# A minibinder against a polyketide cyclase

The starting design is a 64-residue minibinder that lays two helices against a polyketide cyclase from Actinomycetota. Helix 2 supplies most contacts, running from the charged surroundings of target R49 and R59, across target P80, to target L112 and W113. Helix 1 flanks it near target L109 and W111.

Target, possibly one domain of the protein: MRTLASVTRESSASPSAFYARWVDHDSWREWSPDTEWARVEGEVRRGARGILKPVGGPRTAFEISELEPDRVYTDVSRMPGARLTFRHEVEPTPGGSRLTVLVTLEGPLSWLWARTAFAGFERSVPADLDRLVALVEAVHAR

Starting design: DDDEIEIAIAAVNYAIDQYKELKASEDGDGDEDDYYYEEQLMYVILQALELVVAALEDEDDDDD

A model of the two together, with the target as the first chain:
Amino acid sequence: MRTLASVTRESSASPSAFYARWVDHDSWREWSPDTEWARVEGEVRRGARGILKPVGGPRTAFEISELEPDRVYTDVSRMPGARLTFRHEVEPTPGGSRLTVLVTLEGPLSWLWARTAFAGFERSVPADLDRLVALVEAVHAR
Amino acid sequence: DDDEIEIAIAAVNYAIDQYKELKASEDGDGDEDDYYYEEQLMYVILQALELVVAALEDEDDDDD
């Protein structure tokens, strides 16, 4: 198993504000510029399947593997020779929230995927989290 | 550089084997992931080919 990114941030916004963004797949392109679109078939629930289209890459099927309101959203993408897991967690703090995003990759071709499609996740995943925090805080401060 | 070529060969062989398995099992699962999986197999092959081209271009620098 390889860790592609592990990032923690603090925010003045509430945990529910971040969770609402994670389960709103249509909004992902607002803070993740490498996402062209994402959608889930039917209701967002644990076990739901979805499709994500990244900029410059093929459509990718995923499944929501963990879902706890206002705390955890995890998706797992399957691709040839690898599984990519994005675990999003938020916990309350006296000042608002603490956010953690952990991205891991497993499988016999994980080195290829890490070197090609997922090269740069070490920088882009934290940048996306920073954009998400800024977006949510701007809305929250109104 | 030799590691990149070995990885590319492994990726292509993996994709070929997976494609053969996919075609052998087409009968009736009707799994929608099969459509996206074929696209993913093509991506693996393309990425592997790009690695090979890059490695060969670096080796050709010695001919100058």
């Amino acid at each position: 198993m390889r860790t592609l990114a592990s990032v923690t941030r603090e925010s003045s916004a509430s945990p529910s504000a971040f969770y609402a963004r994670w389960v709103d797949h249509d909004s992902w392109r607002e803070w993740s510029p490498d996402t062209e679109w994402a959608r889930v078939e039917g209701e967002v629930r644990r076990g739901a399947r979805g499709i994500l289209k990244p900029v410059g890459g093929p459509r990718t099927a995923f499944e929501i593997s963990e879902l706890e309101p206002d705390r955890v959203y995890t998706d797992v993408s399957r691709m040839p020779g690898a599984r990519l897991t994005f675990r999003h967690e938020v916990e309350p703090t006296p000042g608002g929230s603490r956010l953690t995003v952990l991205v891991t990759l497993e499988g016999p071709l994980s080195w290829l995927w890490a070197r090609t499609a997922f090269a740069g996740f070490e920088r882009s995943v934290p940048a996306d989290l920073d954009r998400l925090v800024a977006l949510v805080e701007a809305v929250h401060a109104r | 550089d030799d590691d990149e070529i070995e990885i590319a060969i492994a990726a292509v062989n993996y994709a070929i084997d997976q494609y053969k398995e996919l075609k052998a099992s087409e009968d009736g699962d009707g799994d929608e992931d099969d459509y996206y999986y074929e696209e993913q197999l093509m991506y693996v092959i393309l990425q592997a080919l790009e690695l090979v081209v890059a490695a060969l271009e670096d080796e050709d620098d010695d001919d100058d």

All structures and binding outcomes here are computed, not measured. Each variant is made from and compared with the template, the best design so far. Residues belong to the binder unless marked as the target's.

## I7->Y/Y37->N/Q47->S

I7, Y37 and Q47 rest against target W111, P80 and T116, respectively. Here the swaps keep predicted binding steady. Y7 and S47 retain their partners, while N37 leaves target P80, suggesting that this contact is dispensable.

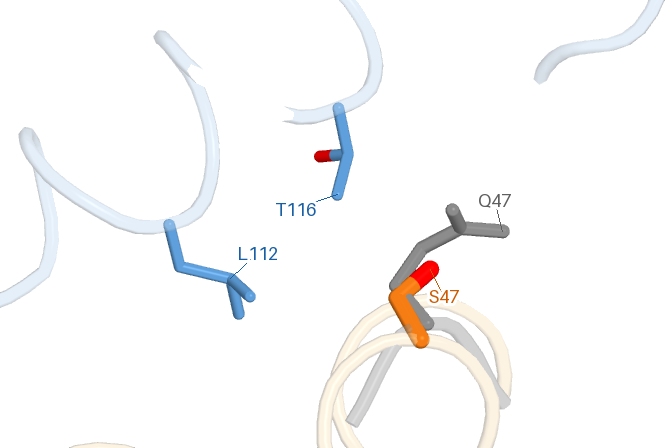
Q47->S beside target L112 and T116, with the old side chain gray, the new one orange and target residues blue. These views use one predicted model apiece and draw its polar contacts as dashes; the text counts only contacts that most of the models share.

## D33->L/Q40->E/Y43->M

D33 pairs with target R49 and R78, Q40 hydrogen-bonds to target R59 and T60, and Y43 meets target P58, W113 and A117. The predicted consequence is a large loss of binding, with no reliable placement. A charge at 40, between target P58 and P80, may be costly to bury, but no swap is isolated.

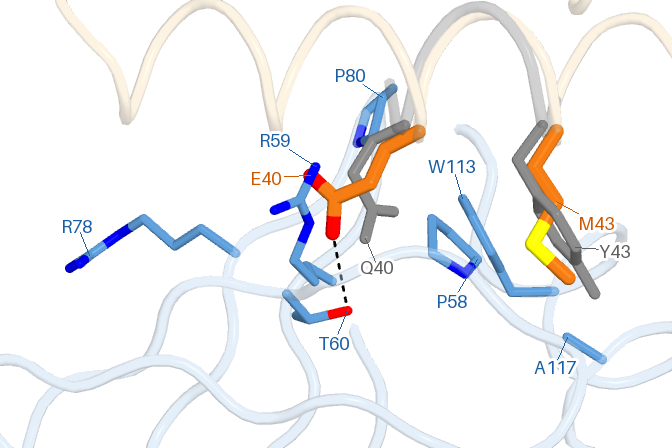
Q40->E/Y43->M near target P58, R59, T60 and W113.

## E4->L/Q40->M/L41->K

E4 forms a salt bridge with target R115, while Q40 and L41 touch target P80. This variant should bind far less tightly than the template. Its position is uncertain, though lysine plausibly suits the nonpolar proline ring poorly.

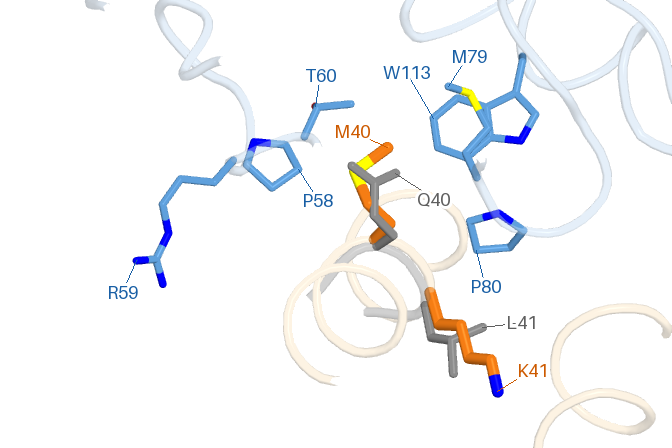
Q40->M/L41->K near target P58, M79 and P80.

## Y37->W/Q40->M/V44->M

All three original residues touch target P80. The calculations indicate that the swaps are neutral toward complex formation. W37 and M40 reach target M79, and M44 adds target L109. Lost hydrogen bonds from Q40 and Y14 may offset the broader packing.

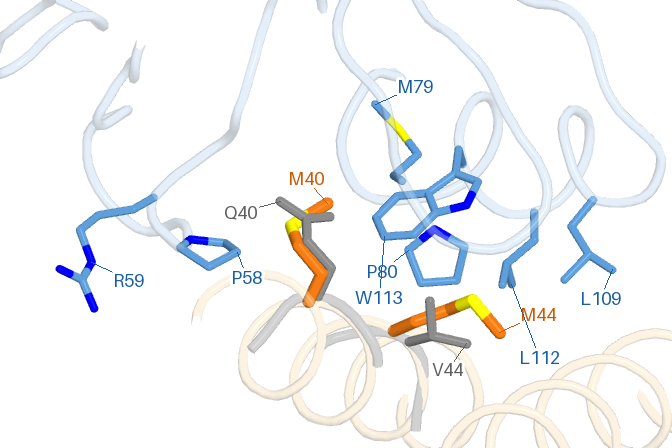
Q40->M/V44->M among target M79, P80, L109 and W113.

## E4->D/D31->E/D33->A

E4 pairs with target R115 and D33 with target R49 and R78; loop residue D31 has no steady partner. With these swaps, the modelled binder ends up binding much like the template. D4 keeps its salt bridge, while A33 loses its pairings, which therefore appear to contribute little.

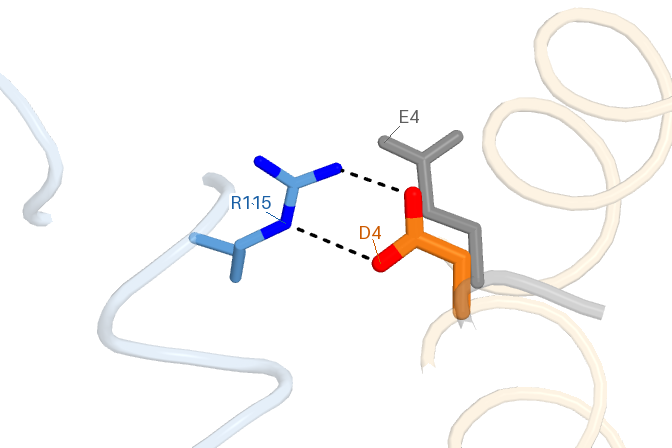
E4->D beside target R115.

## Q40->L/V44->L

Q40 hydrogen-bonds to target T60 and the target R59 backbone, while V44 lies against target P80, L112 and W113. Together, the leucines give improved predicted affinity and enter the template. L40 contacts target M79 and P80, and L44 contacts target L109, L112 and W113. Covering this hydrophobic patch probably outweighs the lost hydrogen bonds.

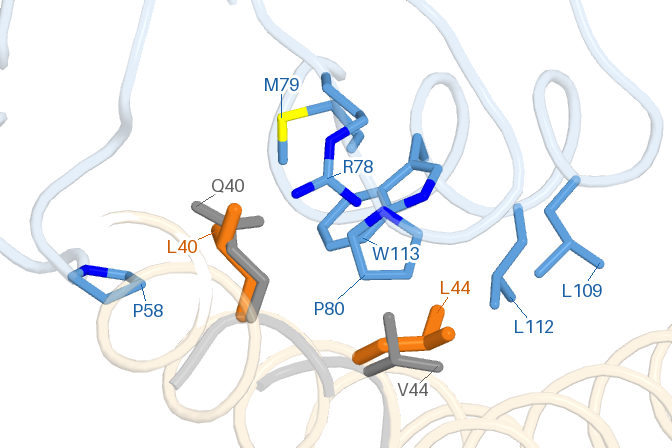
Q40->L/V44->L among target M79, P80, L112 and W113.

## D1->S/Q47->L

D1 makes no lasting contact; Q47 touches target T116 and, in this template, hydrogen-bonds to the target A117 backbone. Here the swaps raise predicted binding, and both are kept. L47 lies against target W113 and T116, plausibly extending the hydrophobic face by one helical turn, although S1 may also contribute.

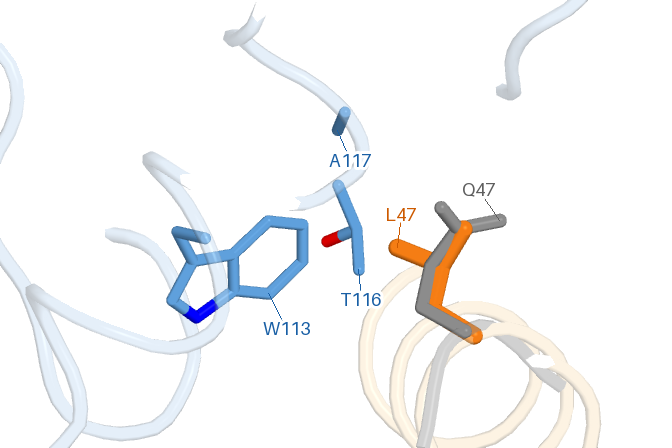
Q47->L beside target W113, T116 and A117.

## E4->A/L44->H

E4 contacts target W111 and R115, and L44 sits against target L112 and W113. The computed result is a large loss, without a dependable binding pose. Polar histidine probably fits this hydrophobic patch badly, though removing the E4 salt bridge may matter too.

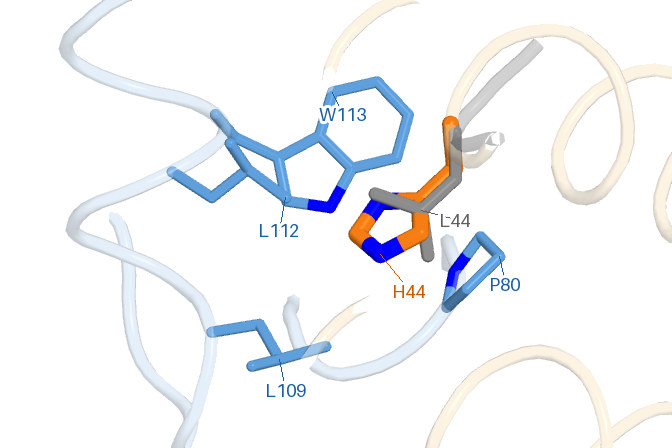
L44->H among target P80, L109, L112 and W113.

## E32->D/E39->I

E32 lies near the like-charged target E41, while E39 pairs with target R59. This variant should bind much more weakly than the template. No convincing complex emerges. Since D32 conserves charge, removal of the E39 salt bridge is the likelier cause.

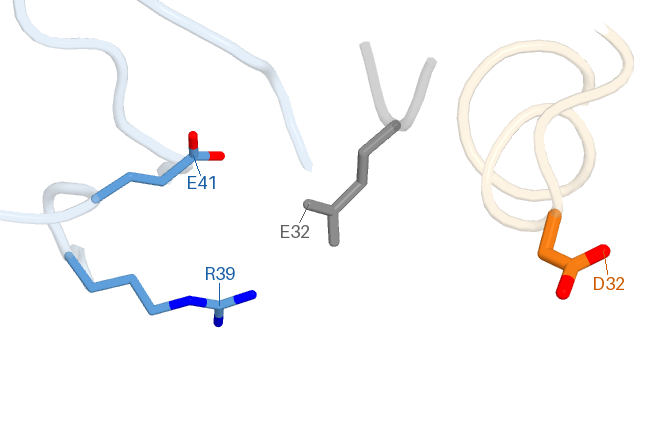
E32->D near target R39 and E41, with the variant overlaid on the template's pose.

## Y37->Q/E39->R

Y37 covers target R78 and P80, and E39 pairs with target R59. The calculations indicate that these swaps strongly disfavor complex formation. Q37 touches target M79 and hydrogen-bonds to the target R78 backbone, but R39 only grazes target P58. Replacing an acid with a positive charge near target R59 probably explains the loss.

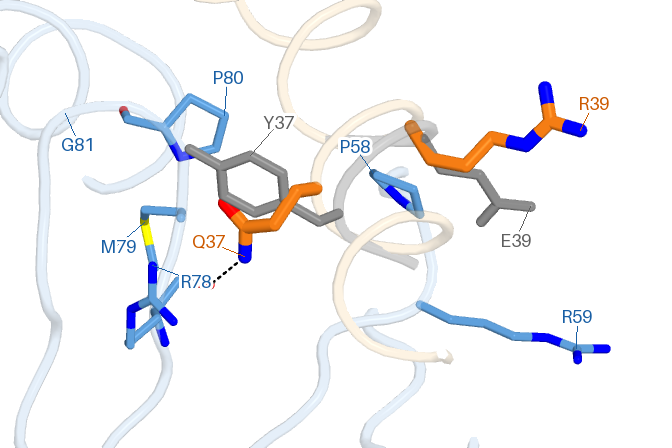
Y37->Q/E39->R near target P58, R59, R78 and M79.

## Y14->W/Y37->T

Y14 touches target P80 and L109 and hydrogen-bonds to the target G81 backbone; Y37 covers target R78 and P80. After both swaps, predicted binding ends up about the same. W14 retains target P80 and L109, while T37 scarcely reaches the target. An aromatic ring at 14 seems sufficient without the hydrogen bond.

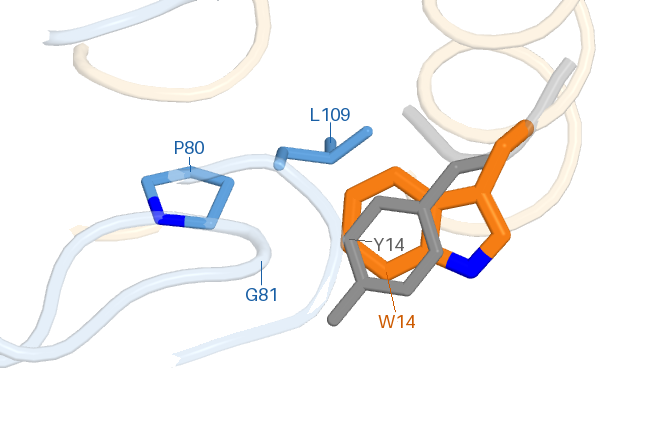
Y14->W beside target P80, G81 and L109.

## D3->E/I7->A/Y37->T

D3 has no steady partner, I7 touches target W111, and Y37 meets target R78 and P80. Together, the swaps compromise predicted affinity. A7 still touches target W111, but E4 no longer does, and T37 disengages. Because T37 is tolerated alongside W14, the loss may reflect several small costs combined.

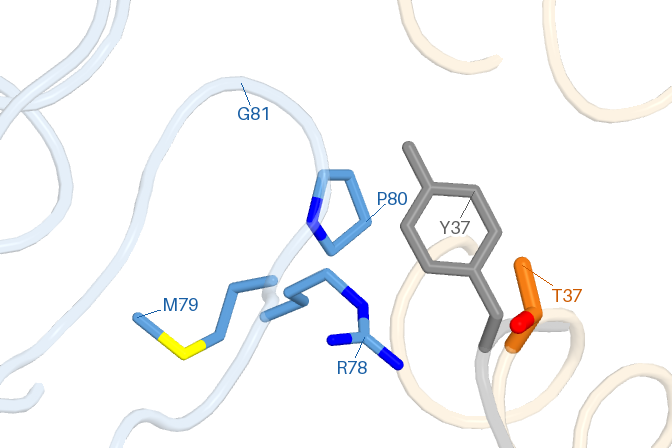
Y37->T near target R78, M79 and P80.

## Y14->D/D33->F

Y14 lies against target P80, G81 and L109, while D33 pairs with target R49. Here the swaps sharply lower predicted binding. F33 packs against target E41, R49, I51 and A61, but D14 merely brushes target L109, and A11 loses that contact. Removing the ring at 14 probably loosens helix 1.

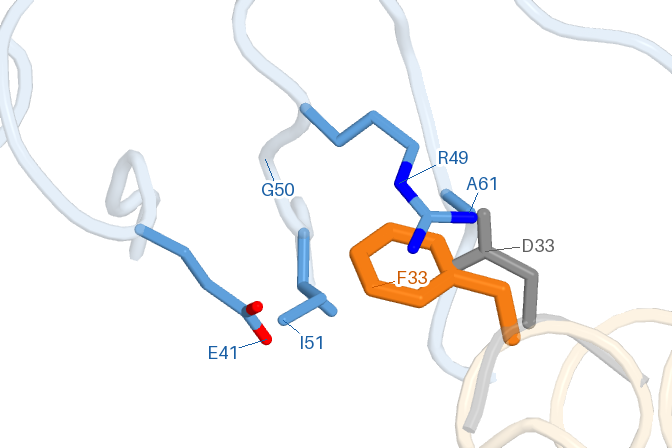
D33->F among target E41, R49, I51 and A61.

## L41->A/L47->A

L41 touches target P80, and L47 touches target W113 and T116. The modelled consequence is a large loss, with no well-defined pose. Alanines are probably too short to cover these surfaces, though the two effects cannot be separated.

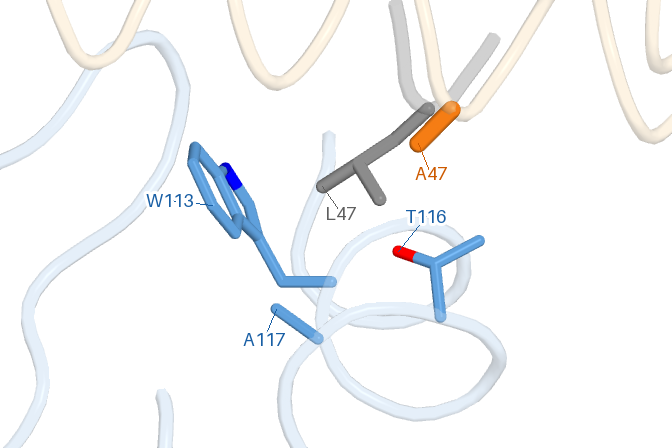
L47->A beside target W113, T116 and A117.

## E32->I/L40->N/L47->I

E32 sits near target E41, L40 against target P58, M79 and P80, and L47 against target W113 and T116. This variant should bind less tightly than the template. I32 makes no steady contact and I47 keeps its partners. N40 hydrogen-bonds to the target R59 backbone but leaves target M79, while L44 loses target L112. Nonpolar packing again appears more valuable than the hydrogen bond.

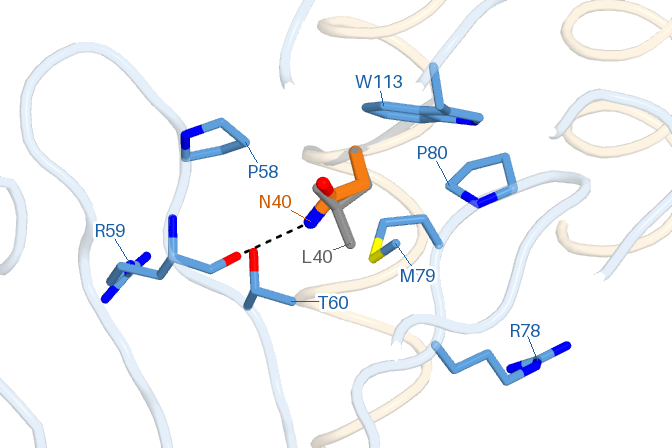
L40->N near target P58, R59, M79 and P80.

## Y37->H/L40->M

Y37 contacts target R78 and P80; L40 contacts target P58, M79 and P80. The calculations indicate that the pair disfavors complex formation. M40 adds target T60 and W113, but H37 disengages, Y14 loses its hydrogen bond and D33 its salt bridge. Similar losses are tolerated elsewhere, so the contacts identify no single cause.

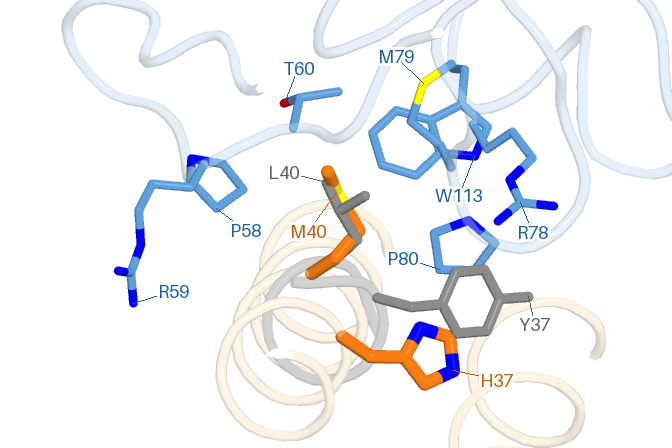
Y37->H/L40->M near target T60, R78, M79, P80 and W113.

## I7->A/Y35->Q/L51->Y

I7 touches target W111, Y35 hydrogen-bonds to target R59, and L51 meets target W111 and R115. With these swaps, the design ends up a stronger predicted binder and becomes the template. A7 keeps its partner and Q35 retains little contact. Y51 adds target L112 and a hydrogen bond to target R115, making its ring and hydroxyl a plausible, though unisolated, source of the gain.

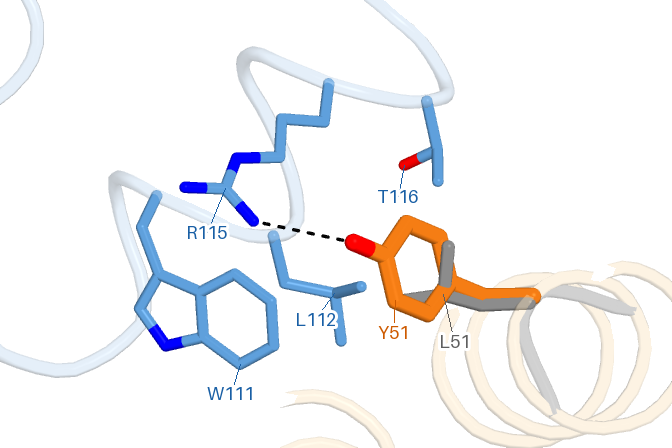
L51->Y beside target W111, L112, R115 and T116.

## Y36->I/A55->L/D63->N

Y36 rests on target I51 and R59, while A55 and D63 lack steady contacts. Introduced together, the swaps improve predicted affinity and are carried forward. L55 and N63 remain unengaged, I36 adds target T60, and E32 now touches target I51 and pairs with target R59. The smaller side chain at 36 may give E32 room to approach.

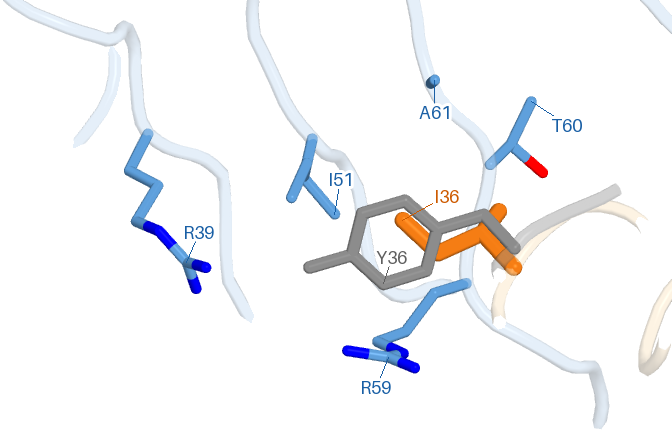
Y36->I near target I51, R59 and T60.

## The resulting design

This last variant is the best overall, with a confidently modelled interface and far better predicted binding than the start. It carries D1->S/I7->A/Y35->Q/Y36->I/Q40->L/V44->L/Q47->L/L51->Y/A55->L/D63->N.

Final design: SDDEIEAAIAAVNYAIDQYKELKASEDGDGDEDDQIYEELLMYLILLALEYVVALLEDEDDDND

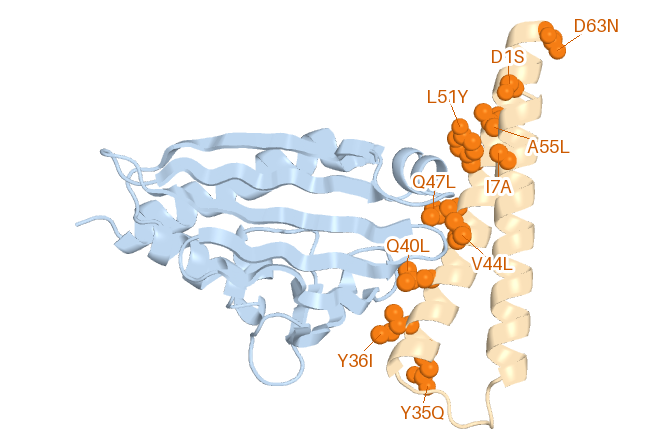
The final complex, with the target pale blue, the binder pale orange and side chains that differ from the start as orange spheres.

## What the target wants from a binder

The predictions favor a continuous hydrophobic face on helix 2, with leucines at 40, 41, 44 and 47 covering target M79, P80, L112 and W113, and Y43 against target P58. Around it, they favor an aromatic residue at 14, a tyrosine at 51 reaching target R115, isoleucine at 36, and an acid at 39 for target R59. Positions 7, 33 and 37 appear more permissive.

Because the swaps come in groups, these preferences are inferences. They argue against polar or charged residues at 40, 41 and 44, trimming 41 and 47 together to alanine, placing an acid at 14, and removing or reversing the charge at 39.